A nanobody against an alphaproteobacterial phage-associated protein

The binder covered a largely helical surface of a phage-associated protein from Alphaproteobacteria, where hydrophobic and charged side chains mingled beside short loops and the end of the chain. Every structure and outcome here came from computational prediction, and none was measured at the bench.

Target sequence: MTRAIDVAKILHLNGGELIGKTRLQKSFYFLEKFGLGFGFDFQYHHYGPYSEELATAIQDAIALGLVKQEKRVGSQAQPYSAFKLMTDVKDEPNDAARSKVLKMLAGHDAITLELAATADFLEVAGYDDPWAETVVRKASKASAERILKAKALLSDLAA

Starting nanobody: QVQLVESGGGLAQAGGSLRLSCAASGRTYSTVIMAWFRQPPGKEREFVAAGVSLLGTTYYADSVKGRFTISRDNAKNTVYLQMNSLKPEDTAVYYCAAAHRNVSSNPDKYNYWGQGTQVTVSS

The predicted pose of the binder on its target:
């Protein structure tokens, strides 16, 4: 219940909806970076930093009726998930700060969030060149333009 | 990965002021916490102040609240410690520190350290 409520909180602060599992995972990742998270543990997976606890929490939130998952189709016939808030959420002291982080992330697409989170995780893990490693691990996604956007995001978050 | 260089230390009279600077270079985006610690003569390193990037939240040790102010110039990647109403007890080597994550008074939680700058406050 508590973990499912944490997911509903972030959907609320994100305007009642959140598009895609990648954005869900990376939003919580960056909240943990600022000490604004809920204690989800992140490990490296092929998607970059990923929390199994968070994946379970979203499924629990859906099972409890706090969140609804909808399958949608994008402009290029690409399927994606939308998570919609279905419950009331109480205000908490840290929510203004959480909203600030989420608004920053909302200006960037999910691939940019994934690349930024990957590079940040590798830096924290002690890799000598986190960006070179990110490019190797994410080759199909890591165009020069996207890497520049991911670097800009990390710089803006550190400002 | 991140290098920190302090400056601005020196000699001050009790009641005076000094401003310390900490210039950060390298992959500075990786650290969201910038802090000041100090090590008085013959004592252990102790927490002074910290600031959180983006959010602007600041934290102070009780012994310096109201006298010291931490601030940041993002364009210069520089953090400042404005020290007012200095006391002889403020005499210490002052260290800049940076962390990837949460603020802590425990020095072991910080990932990067400067070399320190001496502050001496005479009676």
């Amino acid at each position: 219940m508590t973990r499912a409520i944490d997911v509903a909180k972030i959907l609320h602060l994100n305007g009642g909806e959140l598009i895609g599992k990648t954005r869900l995972q990376k939003s919580f990742y960056f909240l943990e970076k600022f000490g604004l998270g809920f204690g989800f543990d992140f490990q490296y997976h092929h998607y970059g930093p990923y929390s199994e606890e968070l994946a379970t929490a979203i499924q629990d939130a859906i099972a409890l009726g706090l969140v609804k998952q909808e399958k949608r189709v994008g402009s290029q016939a690409q399927p994606y998930s939308a998570f919609k808030l279905m419950t009331d959420v109480k205000d908490e002291p840290n929510d203004a700060a959480r909203s600030k982080v989420l608004k920053m992330l909302a200006g960037h697409d999910a691939i940019t969030l994934e690349l930024a989170a990957t590079a940040d995780f590798l830096e924290v893990a002690g890799y000598d060149d986190p960006w070179a490693e990110t490019v190797v691990r994410k080759a199909s996604k890591a165009s020069a333009e996207r890497i520049l956007k991911a670097k800009a995001l990390l710089s803006d978050l550190a400002a | 990965q991140v290098q920190l260089v302090e400056s601005g230390g020196g000699l001050a009279q009790a009641g005076g002021s000094l401003r310390l600077s900490c210039a950060a270079s390298g992959r500075t985006y990786s650290t969201v916490i910038m802090a000041w610690f100090r090590q008085p003569p013959g004592k252990e390193r102790e927490f002074v102040a910290a600031g959180v990037s983006l959010l602007g939240t600041t934290y102070y040790a009780d012994s310096v609240k109201g006298r010291f102010t931490i601030s940041r110039d993002n364009a210069k990647n520089t953090v400042y410690l404005q020290m007012n109403s200095l006391k002889p007890e403020d005499t210490a080597v002052y260290y800049c520190a940076a962390a990837h994550r949460n603020v802590s008074s425990n020095p072991d939680k910080y990932n990067y350290w400067g070399q320190g700058t001496q502050v001496t406050v005479s009676s």

Numbering runs sequentially along each chain rather than following an antibody scheme. Swapped residues belong to the binder, and their contact partners to the target. Each design was built on and compared with the running best, initially the starting nanobody.

The first design put methionine in place of Leu54 and lysine in place of Leu55, both in the binder's CDR2 loop. Leu54 had rested against the target's Phe34, Lys100 and Leu157, and Leu55 against Phe34, Leu36 and Ala97. Computed binding went down sharply, and no reliable pose emerged. Lysine's charge may have suited this greasy patch badly, though methionine could have shared the blame.

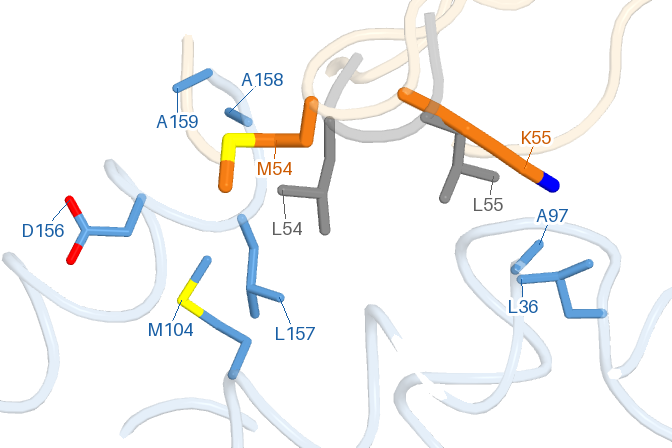
Methionine at 54 and lysine at 55, overlaid on the earlier pose near Leu36, Ala97 and Leu157, with old side chains gray, new ones orange and target residues blue. The close-ups each come from a single predicted structure, whose polar contacts are dashed; some don't hold up in repeat predictions, and the text doesn't count them.

Next came tyrosine in place of Ser53 and glutamine in place of CDR3's Arg101. Ser53 had hydrogen-bonded to the target's Ala158 backbone, while Arg101 had reached its Tyr29 and Lys33 and made a salt bridge with Asp120. This was a much poorer predicted binder, with no dependable placement. Crowding at 53 or the lost charge could have been responsible.

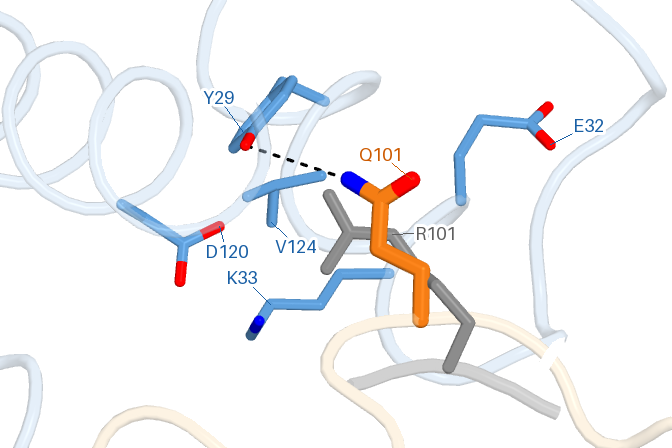
Glutamine at 101 near the target's Tyr29, Lys33 and Asp120.

Alanine in place of Leu55 was paired with phenylalanine in place of Asn102. The leucine had covered Phe34, Leu36 and Ala97, and the asparagine had grazed Glu32, Phe34 and Gly35. Computed binding fell steeply, leaving the pose uncertain. Alanine was perhaps too small to cover the patch, but neither swap was tested alone.

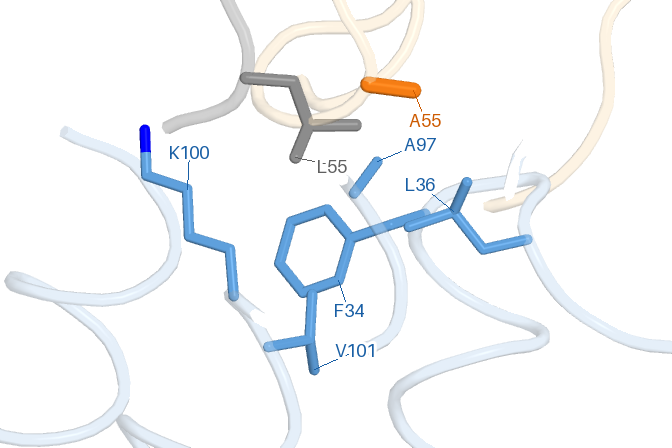
Alanine at 55 near the target's Phe34, Leu36 and Ala97.

In CDR1, phenylalanine went in place of Tyr29 and isoleucine in place of Thr31. The tyrosine had touched Trp131 and Leu154, hydrogen-bonding to the former, while the threonine had no lasting contact. Computed binding went up, making this the running best. Phe29 lay against Glu123, Pro130, Trp131 and Leu154, Ile31 brushed Ala158, and the binder's Ser30 gained a hydrogen bond to Asp120. A ring without a hydroxyl may have settled better into this mostly nonpolar site, although the credit belonged to the pair.

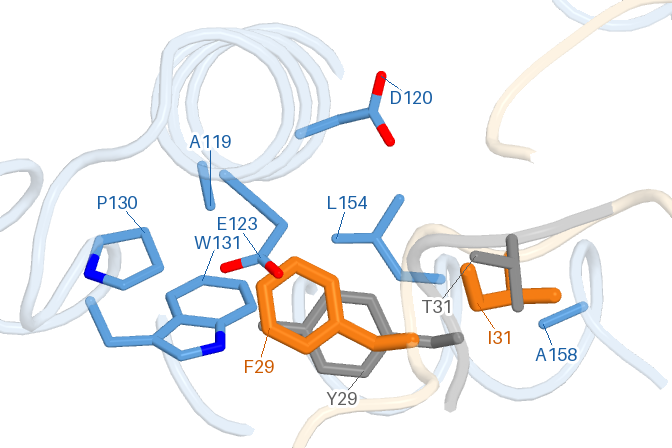
Phenylalanine at 29 and isoleucine at 31 with the target's Pro130, Trp131, Leu154 and Ala158.

Another design had arginine in place of Ser30, which had touched Glu123 and hydrogen-bonded to Asp120 and, through its backbone, Lys33. It was a far poorer predicted binder and could not be placed reliably. Despite the acidic neighbors, there was probably too little room for arginine.

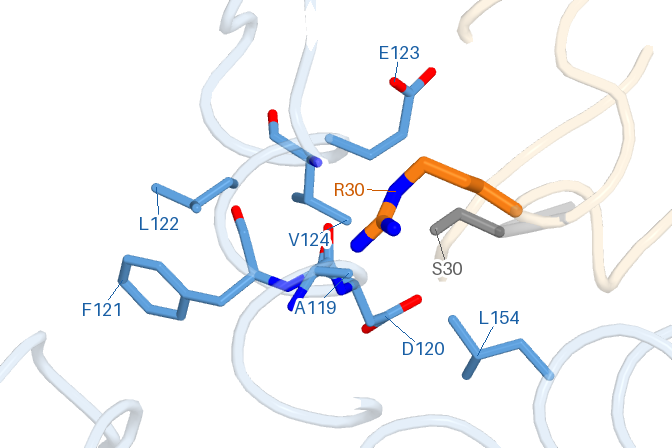
Arginine at 30, overlaid on the earlier pose near the target's Asp120 and Glu123.

Arginine then went in place of both Asn102 and Tyr112, which had only skimmed the target, around Glu32 to Gly35 and at Glu123 respectively. Computed binding went down. Arg102 made a salt bridge with Glu32 and touched Gly35, while Arg112 found no stable partner. An exposed salt bridge often earns little because water competes for both charges, but the contacts left the decline unexplained.

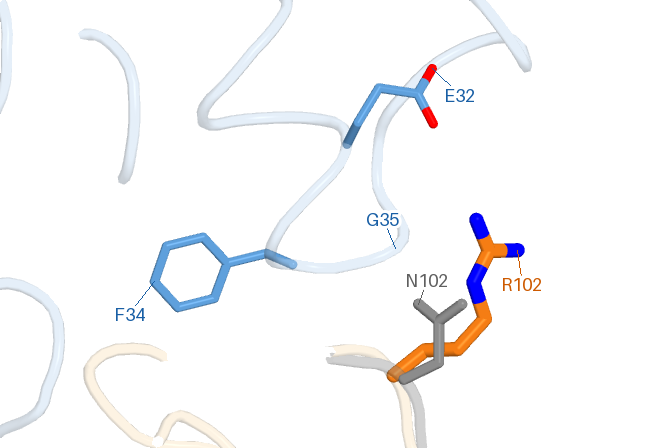
Arginine at 102 beside the target's Glu32, Phe34 and Gly35.

Arginine was also tried in place of Ser53, the hydrogen-bond partner of Ala158's backbone. Computed binding dropped heavily, with no trustworthy pose. A long, charged side chain probably could not fit where serine had tucked against the target's tail.

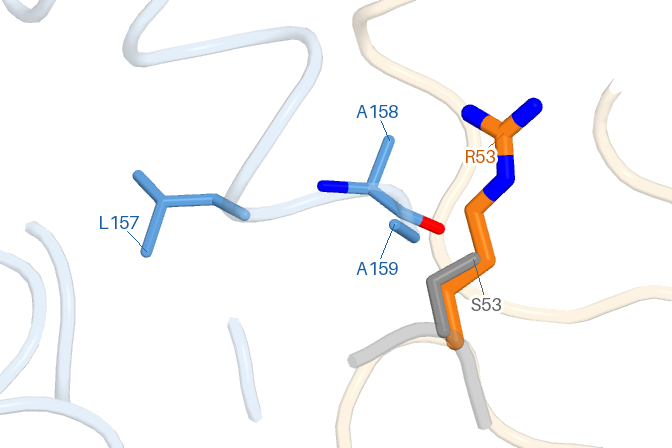
Arginine at 53 near the target's Leu157, Ala158 and Ala159.

The next design had phenylalanine in place of Leu54 and tyrosine in place of Asn102. Leu54 had contacted Phe34, Val101 and Leu157, while Asn102 had lightly met Glu32 to Gly35. The pair gave a better predicted binder and became the running best. Phe54 kept leucine's contacts, including backbone hydrogen bonds to Lys100 and Ala159, and also rested on Lys100 and Met104. Tyr102 lay against Gly35, and the binder's Ser53 shifted its hydrogen bond to Leu157's backbone. Fuller filling of the hydrophobic pocket was a plausible reason, though either ring could have contributed.

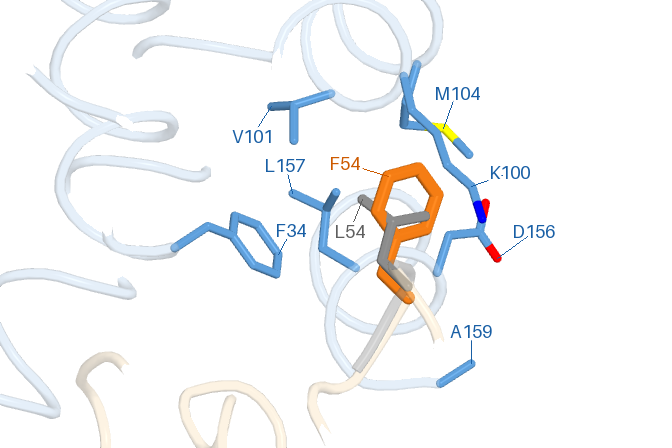
Phenylalanine at 54 among the target's Phe34, Val101, Met104 and Leu157.

Tyrosine in place of Arg27 came with glutamine in place of His100. Arg27 had made a salt bridge with Glu123, touched Pro130 and hydrogen-bonded to the backbone of Tyr127 and Asp128, while His100 had leaned on Val124. Computed binding went down a long way. Gln100 still met Val124, but Tyr27 merely grazed Glu123, so losing arginine's polar network seemed the likelier cause.

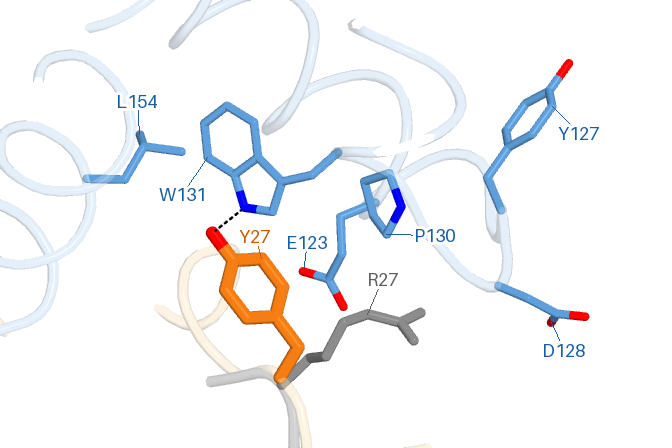
Tyrosine at 27 near the target's Glu123, Tyr127 and Asp128.

Phenylalanine went in place of Leu55, then touching Phe34, Ala97 and Lys100. The result was a much poorer predicted binder. The ring additionally reached Leu36 and Val101, while the binder's Ser30 lost its hydrogen bond to Asp120. These changes did not readily explain so large a fall.

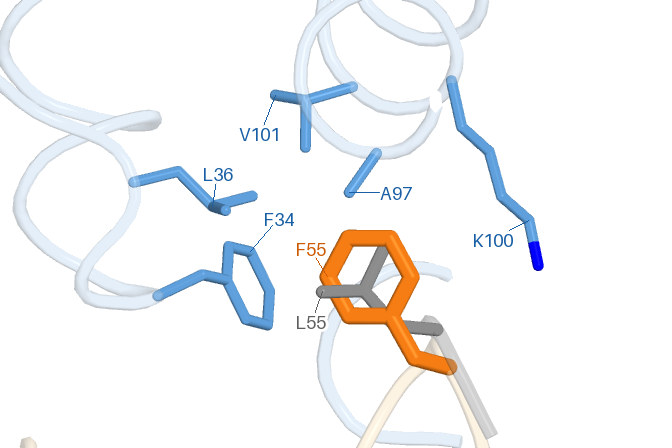
Phenylalanine at 55 with the target's Phe34, Leu36, Ala97 and Val101.

Isoleucine in place of Phe29 was combined with leucine in place of Ile31. Phe29 had spanned Glu123, Pro130, Trp131 and Leu154, and Ile31 had brushed Ala158. Computed binding sank substantially. Ile29 lost Pro130 and Leu154, Leu31 held no contact, and the binder's Arg27 lost its salt bridge. A branched side chain probably could not replace the ring's broad face.

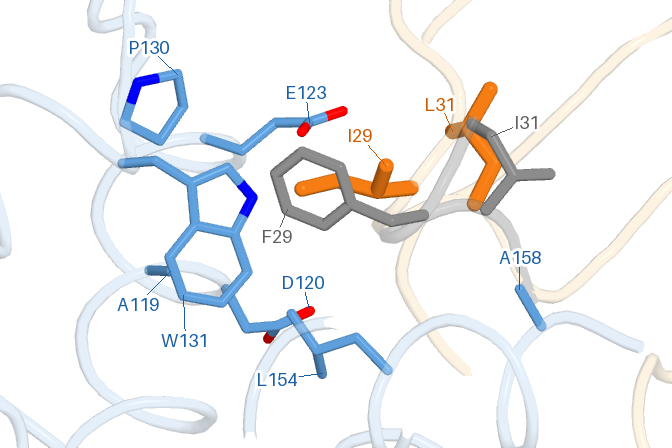
Isoleucine at 29 and leucine at 31 near the target's Pro130, Trp131, Leu154 and Ala158.

Aspartate went in place of Asn106, a CDR3 residue with no persistent target contact. Computed binding stayed about level, and the running best stood. Aspartate also stayed clear of the target, which may explain why its charge mattered little.

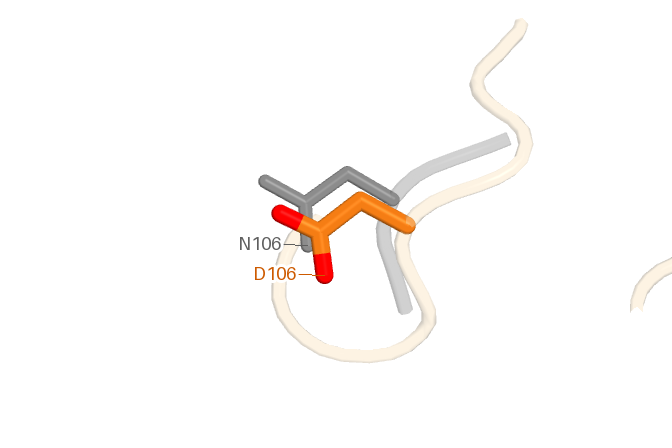
Aspartate at 106, with no target residue close enough to draw.

Then came asparagine in place of Ser30 and proline in place of Ile31. Ser30 had engaged Lys33, Asp120 and Glu123, and Ile31 had just reached Ala158. Predicted binding was far poorer. Asn30 kept the backbone bond to Lys33 but otherwise met Leu154 and Ala158, Pro31 still grazed Ala158, and the binder's Arg27 lost Glu123. The larger residue or the rigid proline may have reshaped CDR1.

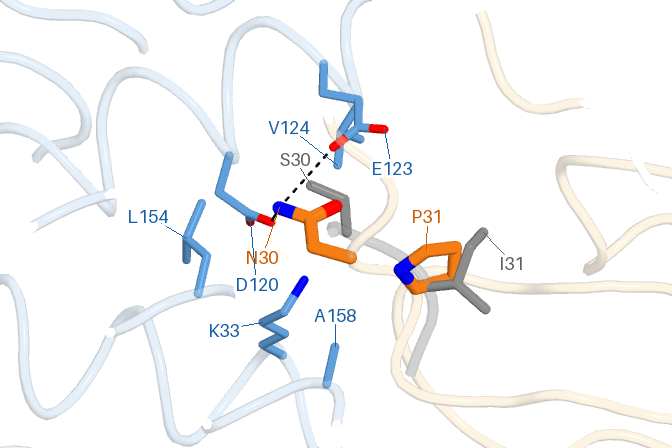
Asparagine at 30 and proline at 31 near the target's Asp120, Glu123 and Ala158.

Aspartate was put in place of Ser53, which had touched Ala158 and hydrogen-bonded to Leu157's backbone. Computed binding declined. Asp53 still touched Ala158 but lost the bond, plausibly because a carboxylate cannot donate hydrogen to a backbone carbonyl.

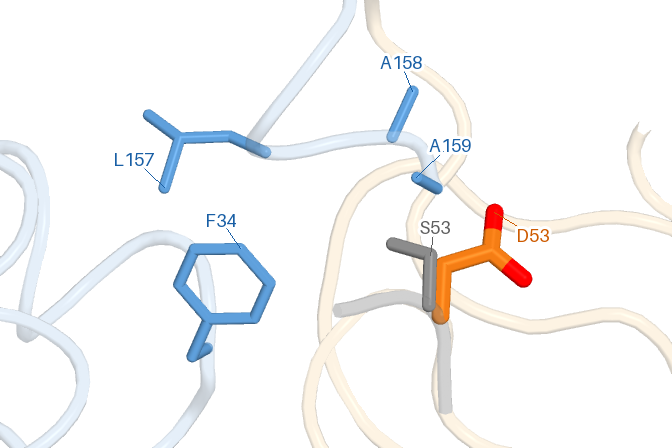
Aspartate at 53 beside the target's Leu157 and Ala158.

Threonine in place of Ser53 accompanied aspartate in place of His100, changing the partners of Leu157 and Ala158, and of Val124. This made a far poorer predicted binder with an unresolved pose. Threonine's extra methyl may have crowded the tail, or aspartate may have been repelled by the acidic helix around Val124.

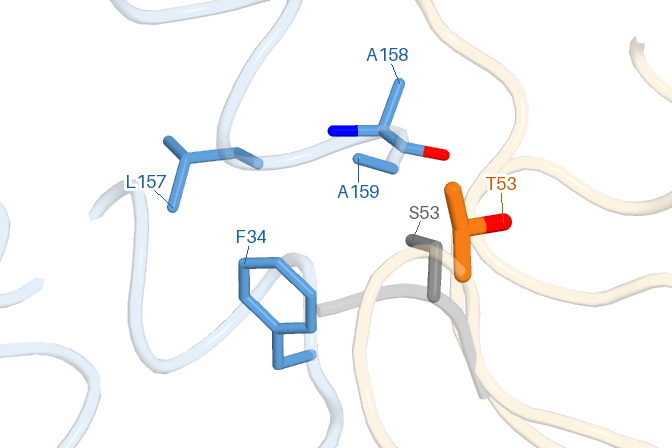
Threonine at 53, overlaid on the earlier pose near the target's Leu157 and Ala158.

Glycine went in place of Asn106, which still had no lasting target contact. Computed binding rose, and this became the running best. Gly106 stayed off the target too, but the binder's Val52 and Tyr102 now met Phe34, and Tyr102 formed a backbone hydrogen bond with Lys33. Glycine's flexibility may have let CDR3 settle closer.

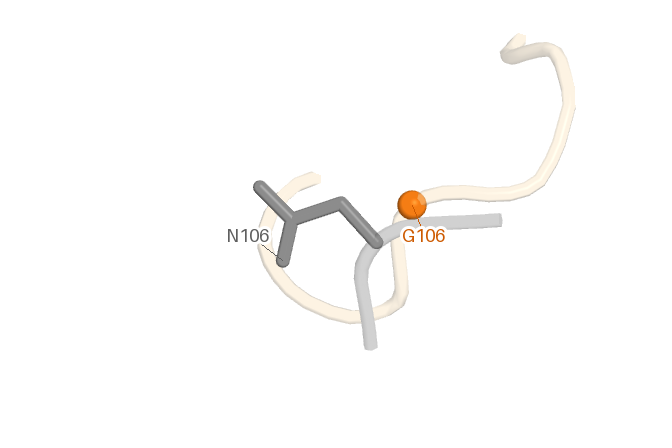
Glycine at 106, with no target residue near enough to show.

On this background, phenylalanine was again put in place of Leu55, still against Phe34, Ala97 and Lys100. Computed binding was essentially unchanged, so leucine stayed. The ring again reached Leu36 and Val101, while the binder's Val52 lost Phe34. The earlier penalty had vanished for no obvious reason, but extra contact still brought no gain.

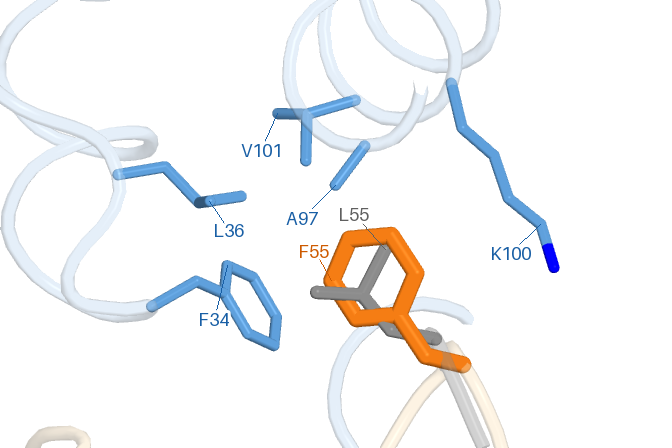
Phenylalanine at 55 among the target's Phe34, Leu36, Lys100 and Val101.

Lysine went in place of Ser30, which had touched Glu123 and made a backbone bond to Lys33. Computed binding went down markedly. Lys30 formed a salt bridge with Glu123, but the bond to Lys33 disappeared, the binder's Arg27 and Phe29 left Pro130, and Phe29 left Trp131. The long side chain probably pushed CDR1 out of position.

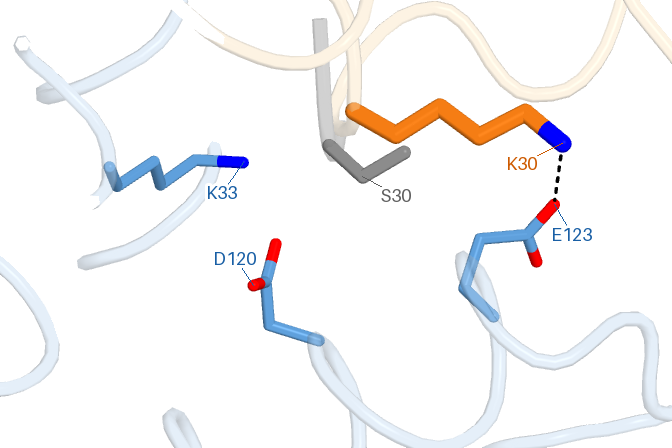
Lysine at 30 near the target's Lys33, Asp120 and Glu123.

The best design overall carried Phe29, Ile31, Phe54, Tyr102 and Gly106. It was a far better predicted binder than the starting nanobody, with a confidently modelled interface.

Final nanobody: QVQLVESGGGLAQAGGSLRLSCAASGRTFSIVIMAWFRQPPGKEREFVAAGVSFLGTTYYADSVKGRFTISRDNAKNTVYLQMNSLKPEDTAVYYCAAAHRYVSSGPDKYNYWGQGTQVTVSS

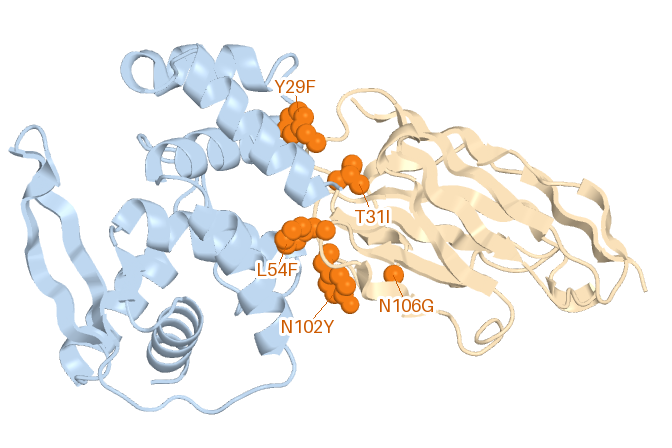
The final complex, with the target pale blue, the binder pale orange and side chains that differ from the start as orange spheres.

The predictions favored hydrophobic anchors in CDR1 and CDR2: phenylalanine at binder position 29 against the target's Pro130, Trp131 and Leu154, phenylalanine at 54 among Phe34, Val101, Met104 and Leu157, and leucine at 55 over Phe34 and Ala97. Around them they favored arginine at 27 for Glu123 and the neighboring backbone, and small serines at 30 and 53. The best CDR3 held His100 against Val124, Arg101 paired with Glu32, Tyr102 over Phe34 and Gly35, and glycine at 106, away from the target. Several of these preferences rested on paired swaps and were less certain.

The predictions disfavored larger or charged residues at 30 and 53, and designs that lost the ring at 29 or the arginine at 27, or made 55 tiny or charged. On this surface, a new salt bridge or a wider contact did not by itself raise computed binding.